# Minibinder mutations against Cas2

Target, the CRISPR-associated endonuclease Cas2 from Coriobacteriales (possibly one domain of it): MRIVVMLRPTNRRGTKTEYTAYRKRLVTLGYSLVQPEVCIRAVPSRKTAARCLRDLEEHVPTTGSICAFCMTERQFAGVRYLVGGRDYQEERVGVRTMVEL

Starting binder, 64 residues: MFDYSGFSAEQARASIAWKEAFMRLPLPSLVRDGNVTEAQGREIREAFTESIRALRAHLRRLAS

Modelled complex:
């Protein structure tokens, strides 16, 4: 089972800092940055997914929007070959990108 | 909106392809099955469409 977090920041001053901090928190929680705006984490169960989704509500950025949801491995299989090198995000924002293999 | 100015042409094309694939197959299924609401599905499509437009503009700059 996978949790998908999608980030839609605004161009307002201060939003970049908030979203950078939020993405760093997601990486600490075990998410992979598969796109600059898409973070994905594999979890073992629906119970774990529900707990993880509640945890995402902490320190939410004050501007823009965040959307989070669960999907099964079967639903995800159609897009498993994710794009972007592991380091493309790091080159611009100093955060490593992990590709699920 | 994210800054794609450091993307290579390969990275930009791959990001576009991923977002288009996600909107084509998983996203309609996620809306139908209730993983996301219809409103969330529209928001995702809008965000990805905006991102794809920016990535295509970046590709044009790289080609010039």
């Amino acid at each position: 089972m996978r949790i998908v977090v999608m980030l839609r920041p605004t161009n307002r001053r201060g939003t970049k800092t908030e979203y950078t901090a939020y993405r760093k928190r997601l990486v600490t929680l075990g998410y992979s940055l598969v796109q600059p705006e898409v973070c994905i984490r594999a979890v073992p169960s629906r119970k774990t997914a529900a707990r993880c989704l509640r945890d995402l509500e902490e320190h939410v950025p004050t501007t823009g929007s965040i959307c989070a949801f669960c999907m099964t491995e079967r639903q995800f299989a159609g897009v498993r070959y994710l794009v972007g090198g592991r380091d493309y995000q790091e080159e611009r924002v100093g955060v490593r990108t992990m590709v699920e293999l | 909106m994210f800054d794609y100015s450091g993307f290579s042409a390969e990275q930009a094309r791959a990001s576009i392809a991923w977002k288009e694939a996600f909107m084509r197959l998983p996203l309609p299924s996620l809306v139908r099955d209730g993983n996301v609401t219809e409103a969330q599905g529209r928001e995702i499509r809008e965000a990805f469409t905006e991102s794809i437009r920016a990535l295509r503009a970046h590709l044009r700059r790289l080609a010039s």

The site combined hydrophobic target residues, including Met6, Val38, Phe69, Met71 and Val79, with polar ones such as Arg8, Gln35, Glu37 and Gln75. The binder met it with two helices, their connecting loop and an N-terminal loop. All structures and binding effects here, however believable, were computed rather than measured.

Each trial mutated the parent sequence, the best binder up to that point, and was compared with it.

## Trial 1: Asp3Glu/Ile44Val/Ala47Ser

Binder Asp3 had no lasting target contact, while in helix 2, Ile44 lay against target Met6 and Phe69, and Ala47 against Arg8. The calculation strongly disfavored the combination. No reliable binding arrangement emerged. Shortening Ile44 may have loosened hydrophobic packing, but no mutation was tested separately.

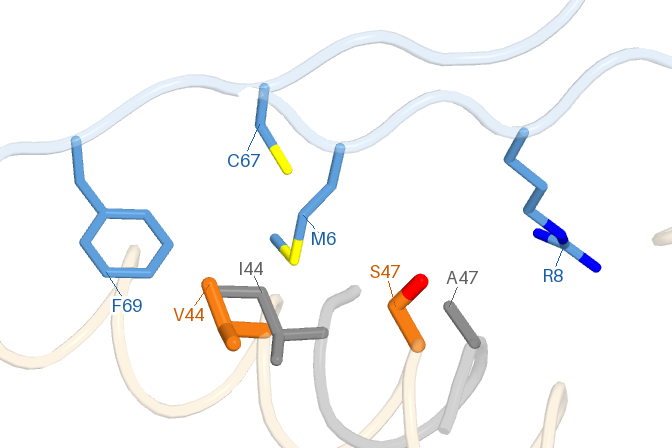
Ile44Val and Ala47Ser (old side chains gray, new orange) with target Met6, Arg8, Cys67 and Phe69 (blue). Throughout, dashed lines are the polar contacts of just the one model drawn; the text follows the consensus of the predictions, so the two can differ.

## Trial 2: Phe22Tyr

In helix 1, binder Phe22 nestled against target Met6, Phe69 and Val79. Tyrosine came out far behind in the prediction. The binder could not be placed with confidence, perhaps because these nonpolar neighbors offered the added hydroxyl no hydrogen-bond partner.

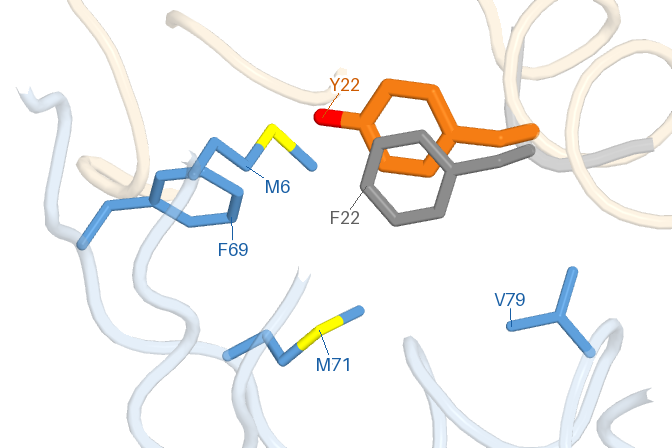
Phe22Tyr overlaid on the parent's pose, with target Met6, Phe69, Met71 and Val79.

## Trial 3: Ala14Ser

Binder Ala14, in helix 1, made no persistent contact. Serine was expected to enhance affinity, and this variant became the parent sequence. Ser14 only grazed target Tyr88. Binder Phe22 gained target Met71, Lys19 shifted its packing from target Glu37 to Gln35, and Asn35 lost its hydrogen bond to target Gln75. These changes did not clearly explain the gain.

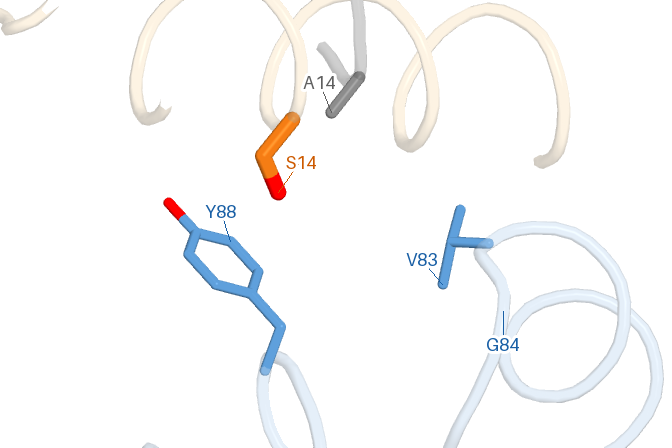
Ala14Ser with target Val83, Gly84 and Tyr88.

## Trial 4: Met1Gly/Phe2Asn/Ala47Gln

The backbone of binder Met1 hydrogen-bonded to that of target Pro9. Binder Phe2 touched target Leu7, Pro9, Pro36 and Glu37, and Ala47 touched Arg8. The variant came out about level in the prediction and was not kept.

Gly1 bonded through its backbone to target Asn11. Asn2 retained both proline contacts and hydrogen-bonded to target Arg23, while Gln47 kept Arg8 and bonded to the Leu7 backbone. New polar contacts may have offset lost aromatic packing.

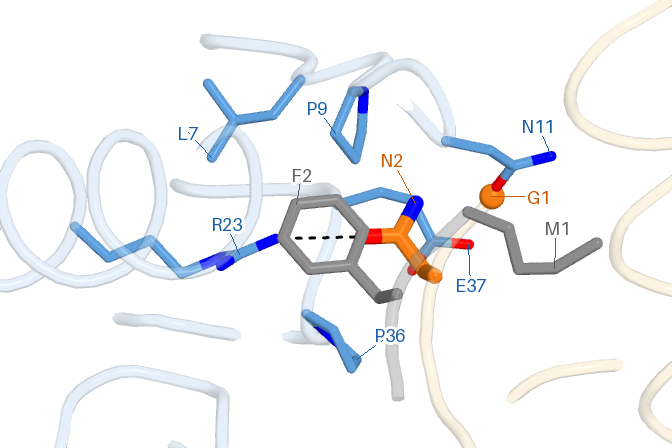
Phe2Asn and Met1Gly with target Leu7, Pro9, Asn11, Arg23, Pro36 and Glu37.

## Trial 5: Phe2Tyr

Binder Phe2, in the N-terminal loop, rested on target Leu7, Pro9, Pro36 and Glu37. Tyrosine was disfavored by the calculation. The binder shifted, leaving Tyr2 against Pro9 alone and separating binder Phe22 from target Met6 and binder Gln40 from target Cys67. The longer ring substituent may not have fitted the original arrangement.

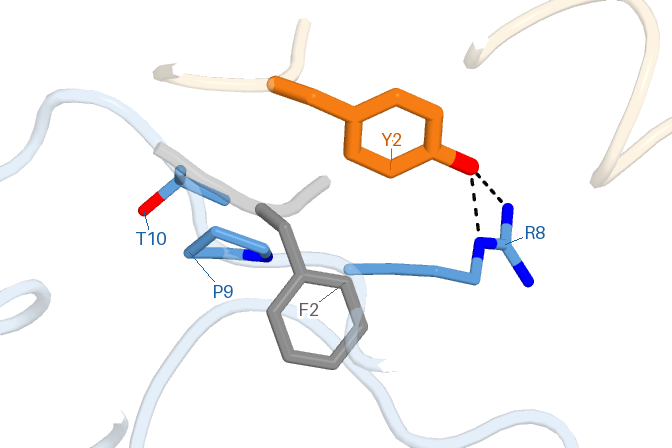
Phe2Tyr with target Arg8, Pro9 and Thr10, the parent overlaid on the new pose.

## Trial 6: Phe2Asp

The same binder ring, with target Glu37 among its neighbors, was replaced by a short acid. This was expected to reduce affinity greatly. The model found no dependable pose. Lost packing and repulsion from Glu37 were possible causes, at least in this parent sequence.

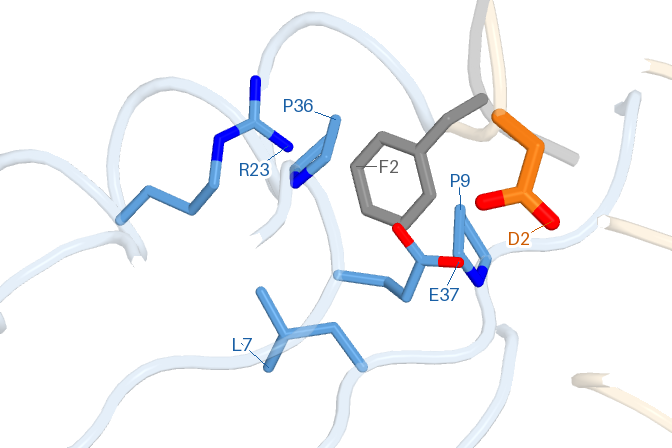
Phe2Asp overlaid on the parent's pose, with target Leu7, Pro9, Arg23, Pro36 and Glu37.

## Trial 7: Ala47Trp

Binder Ala47 touched only target Arg8. Tryptophan came out behind in the prediction. It spread across target Met6, Leu7, Arg8 and Glu37, and binder Asp33 and Asn35 gained hydrogen bonds to target Gln75. However, binder Ser51 lost its bond to target Glu37, and Gln40 left target Cys67. The bulky indole probably made its contacts at its neighbors' expense.

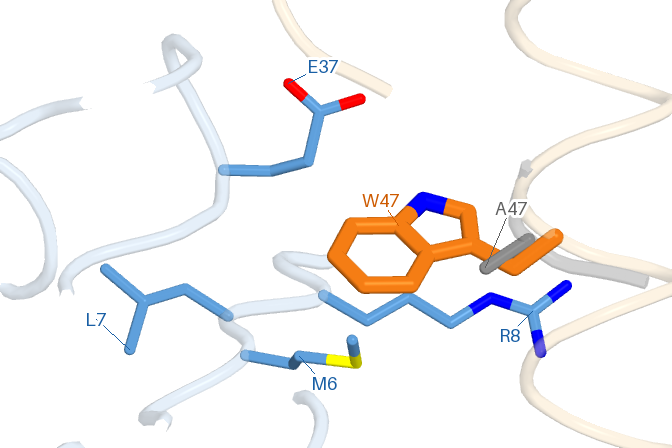
Ala47Trp with target Met6, Leu7, Arg8 and Glu37.

## Trial 8: Leu30Lys

Binder Leu30, in helix 1, covered target Phe69 and Met71. Lysine was heavily disfavored by the calculation. It held no stable contact, and the binder moved, with Phe22 losing target Met6, Pro26 losing target Val79, and Asn35 losing its bond to the target Cys70 backbone. Burying a charge on this hydrophobic patch was probably too costly.

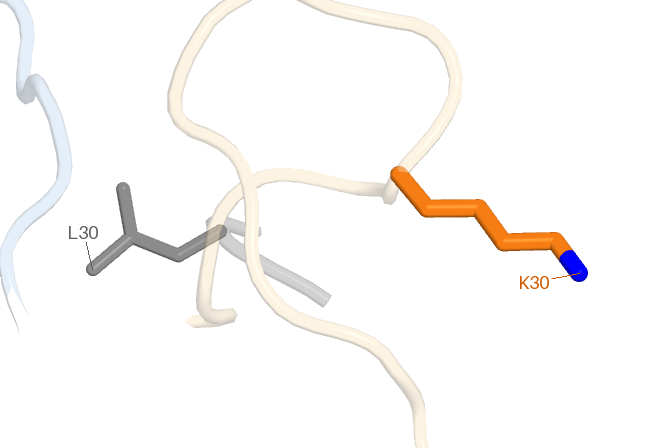
Leu30Lys, the parent overlaid on the new pose, with no target residue near enough to draw.

## Trial 9: Met1Gly/Pro26Ala/Ala47Gln

Binder Met1 bonded to the target Pro9 backbone, Pro26 in helix 1 sat against target Met71 and Val79, and Ala47 met target Arg8. The combination came out ahead in the prediction and became the parent sequence.

Gly1 and Gln47 repeated their trial 4 contacts, while Ala26 just brushed target Met71, Gln75 and Val79. Binder Trp18 gained target Ile40, and binder Asp33 and Asn35 bonded to target Gln75. Removing proline may have relaxed the helix, but trial 4 also carried Phe2Asn, so no single mutation could be credited.

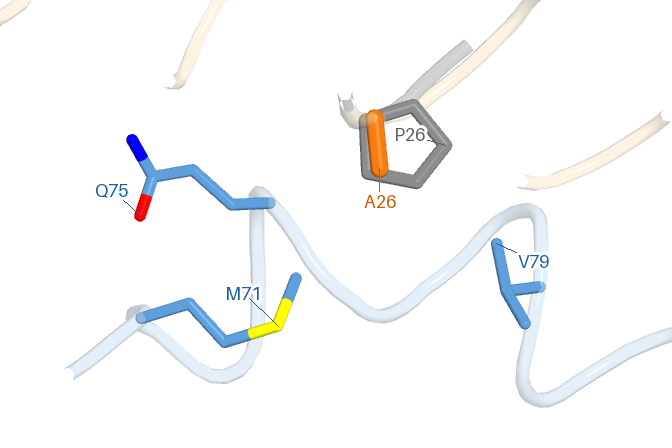
Pro26Ala with target Met71, Gln75 and Val79.

## Trial 10: Val36Phe

Binder Val36, in the connecting loop, leaned on target Phe69. Phenylalanine was expected to reduce affinity sharply. It reached target Cys67 as well as Phe69, but binder Trp18 lost target Ile40. The ring may have been too large for the binder to seat closely.

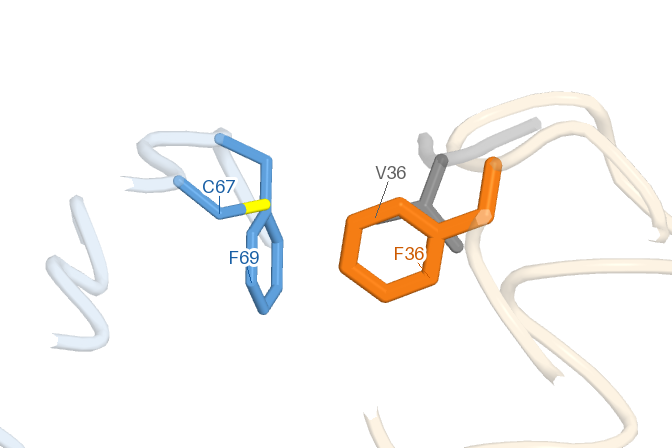
Val36Phe with target Cys67 and Phe69.

## Trial 11: Ala21Pro/Ala26Pro/Glu43Ser

Binder Ala21 touched target Leu82, Ala26 skimmed target Met71, Gln75 and Val79, and Glu43 formed a salt bridge with target Arg8. The calculation put this variant far behind.

In a shifted pose, Pro21 met target Val79 and Val83, while Pro26 and Ser43 had no lasting contacts. Binder Ser15 and Lys19 both lost target Gln35. Prolines cannot donate backbone hydrogen bonds, so the pair may have distorted helix 1, although the lost salt bridge could also have contributed.

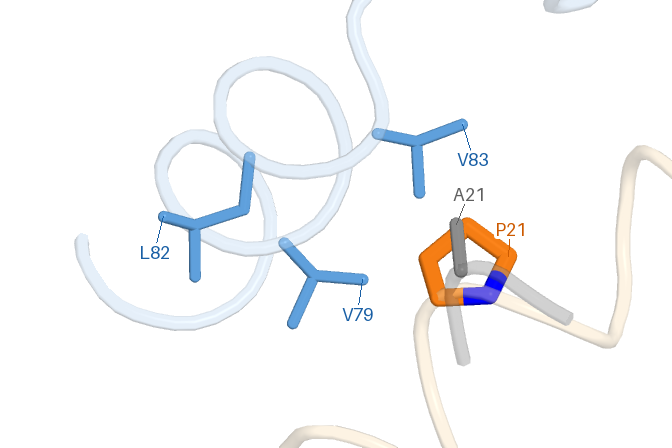
Ala21Pro with target Val79, Leu82 and Val83.

## Trial 12: Phe2Ile

Binder Phe2 now lay against target Pro9, Pro36 and Glu37. Isoleucine left the predicted affinity essentially unchanged and was not adopted. It kept the same partners, suggesting that this packing did not need an aromatic ring.

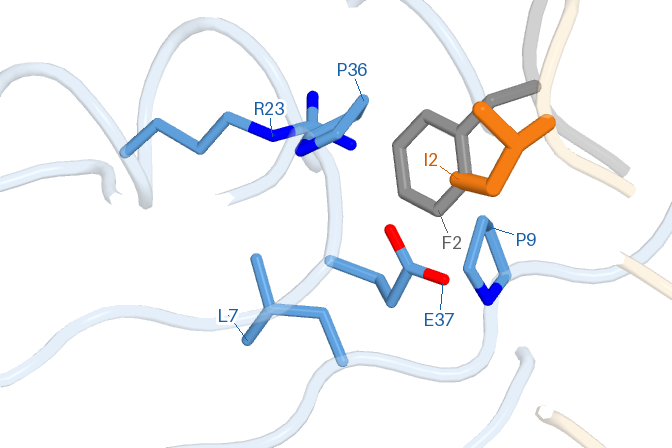
Phe2Ile with target Leu7, Pro9, Arg23, Pro36 and Glu37.

## Trial 13: Phe22Tyr

In this parent sequence, binder Phe22 contacted target Met6, Met71 and Val79. The calculation again strongly disfavored tyrosine. As in trial 2, no trustworthy pose resulted, supporting the inference that the pocket could not accommodate a hydroxyl.

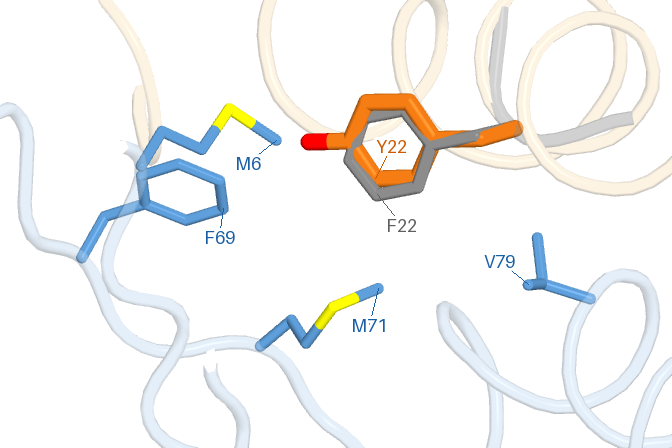
Phe22Tyr overlaid on the parent's pose, with target Met6, Phe69, Met71 and Val79.

## Trial 14: Leu25His

Binder Leu25, in helix 1, lay over target Gly78. Histidine was neither favored nor disfavored by the calculation, and leucine stayed. His25 kept the contact, which apparently tolerated a more polar side chain.

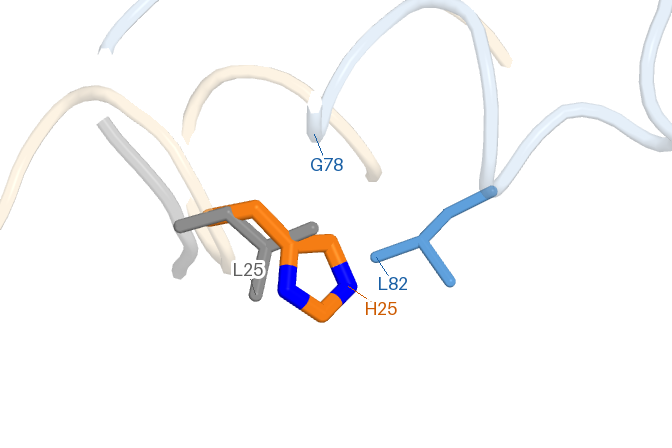
Leu25His with target Gly78 and Leu82.

## Trial 15: Phe2Asp

Aspartate again replaced binder Phe2, which touched target Pro9, Pro36 and Glu37. This time the variant roughly tied with the parent sequence in the prediction, and it was not kept. Asp2 made no consistent contact. The contrast with trial 6 suggested that the trial 9 mutations had made the binder less dependent on position 2.

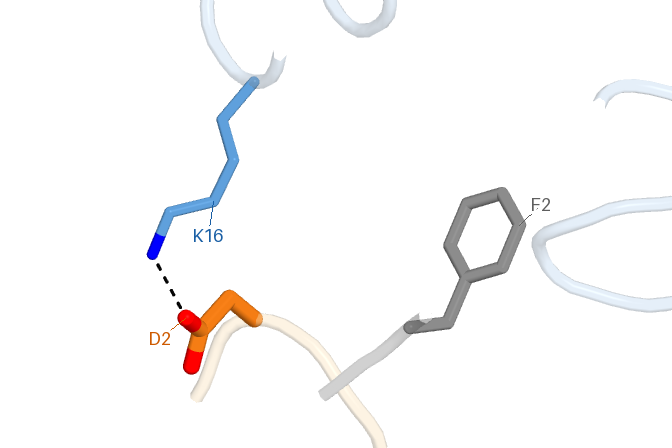
Phe2Asp with target Lys16, the parent overlaid on the new pose.

## Trial 16: Ile44Arg/Glu46Asp/Gln47Met

Binder Ile44 contacted target Met6, Glu46 grazed target Arg8, and Gln47 lay against Arg8 while bonding to the target Leu7 backbone. Together, the mutations were expected to reduce affinity greatly.

Arg44 touched target Met6 and Cys67 and hydrogen-bonded to Ser65, but brought its positive charge near Arg8. Asp46 still only grazed Arg8, and Met47 met Met6 and Arg8 without the backbone bond. Repulsion and the lost bond were plausible causes that could not be separated.

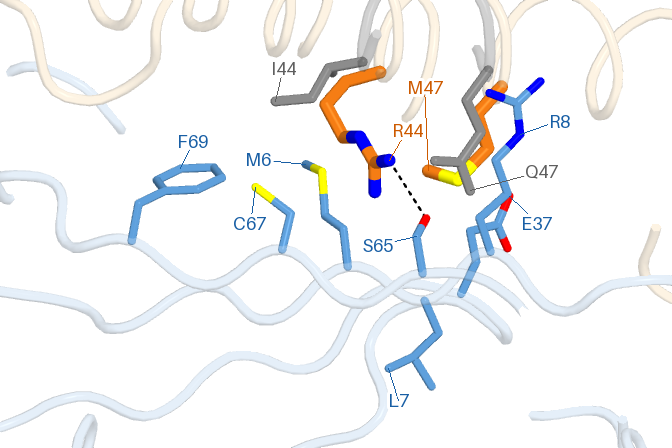
Ile44Arg and Gln47Met with target Met6, Leu7, Arg8, Glu37, Ser65, Cys67 and Phe69.

## Trial 17: Phe48Trp

Binder Phe48, in helix 2, pressed against target Met6 and Val38. Tryptophan came out far behind in the prediction. It kept both partners, but binder Phe22 traded target Met6 for Phe69, suggesting that the larger ring crowded the shared core.

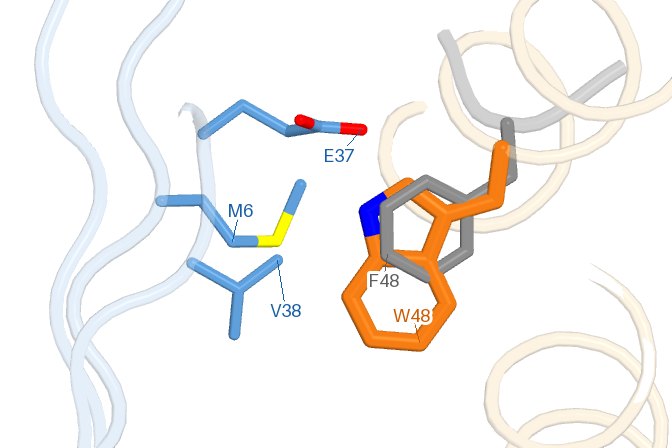
Phe48Trp with target Met6, Glu37 and Val38.

## Final design

The best design came from trial 9 and carried Met1Gly/Ala14Ser/Pro26Ala/Ala47Gln. It came out far ahead of the starting binder in the prediction, with a confidently modelled interface.

Final sequence: GFDYSGFSAEQARSSIAWKEAFMRLALPSLVRDGNVTEAQGREIREQFTESIRALRAHLRRLAS

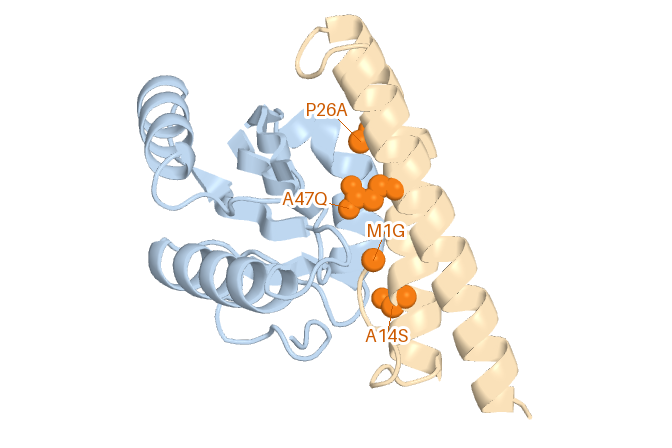
The final complex, target pale blue and binder pale orange, with side chains differing from the start as orange spheres.

## What the predictions favored

The predictions favored a closely fitted hydrophobic core, with binder Phe22 on target Met6, Met71 and Val79, Leu30 on Phe69 and Met71, Val36 on Phe69, and Phe48 on Met6 and Val38. Binder Trp18 and Ile44 completed it, though neither was mutated alone.

Around the core, the best design offered polar partners. Binder Glu43 and Glu50 paired with target Arg8, Gln47 with the Leu7 backbone, Tyr4, Lys19 and Ser51 with Glu37, Ser15 with Gln35, and Asp33 and Asn35 with Gln75. Serine was favored at binder position 14, while position 25 accepted histidine and position 2 became tolerant in the later parent sequence.

The predictions argued against a hydroxyl at binder position 22, lysine at 30, and larger rings at 36, 47 or 48, even when these added contacts. Less certainly, because they appeared only in combinations, they also argued against extra prolines in helix 1 and positive charge beside target Arg8.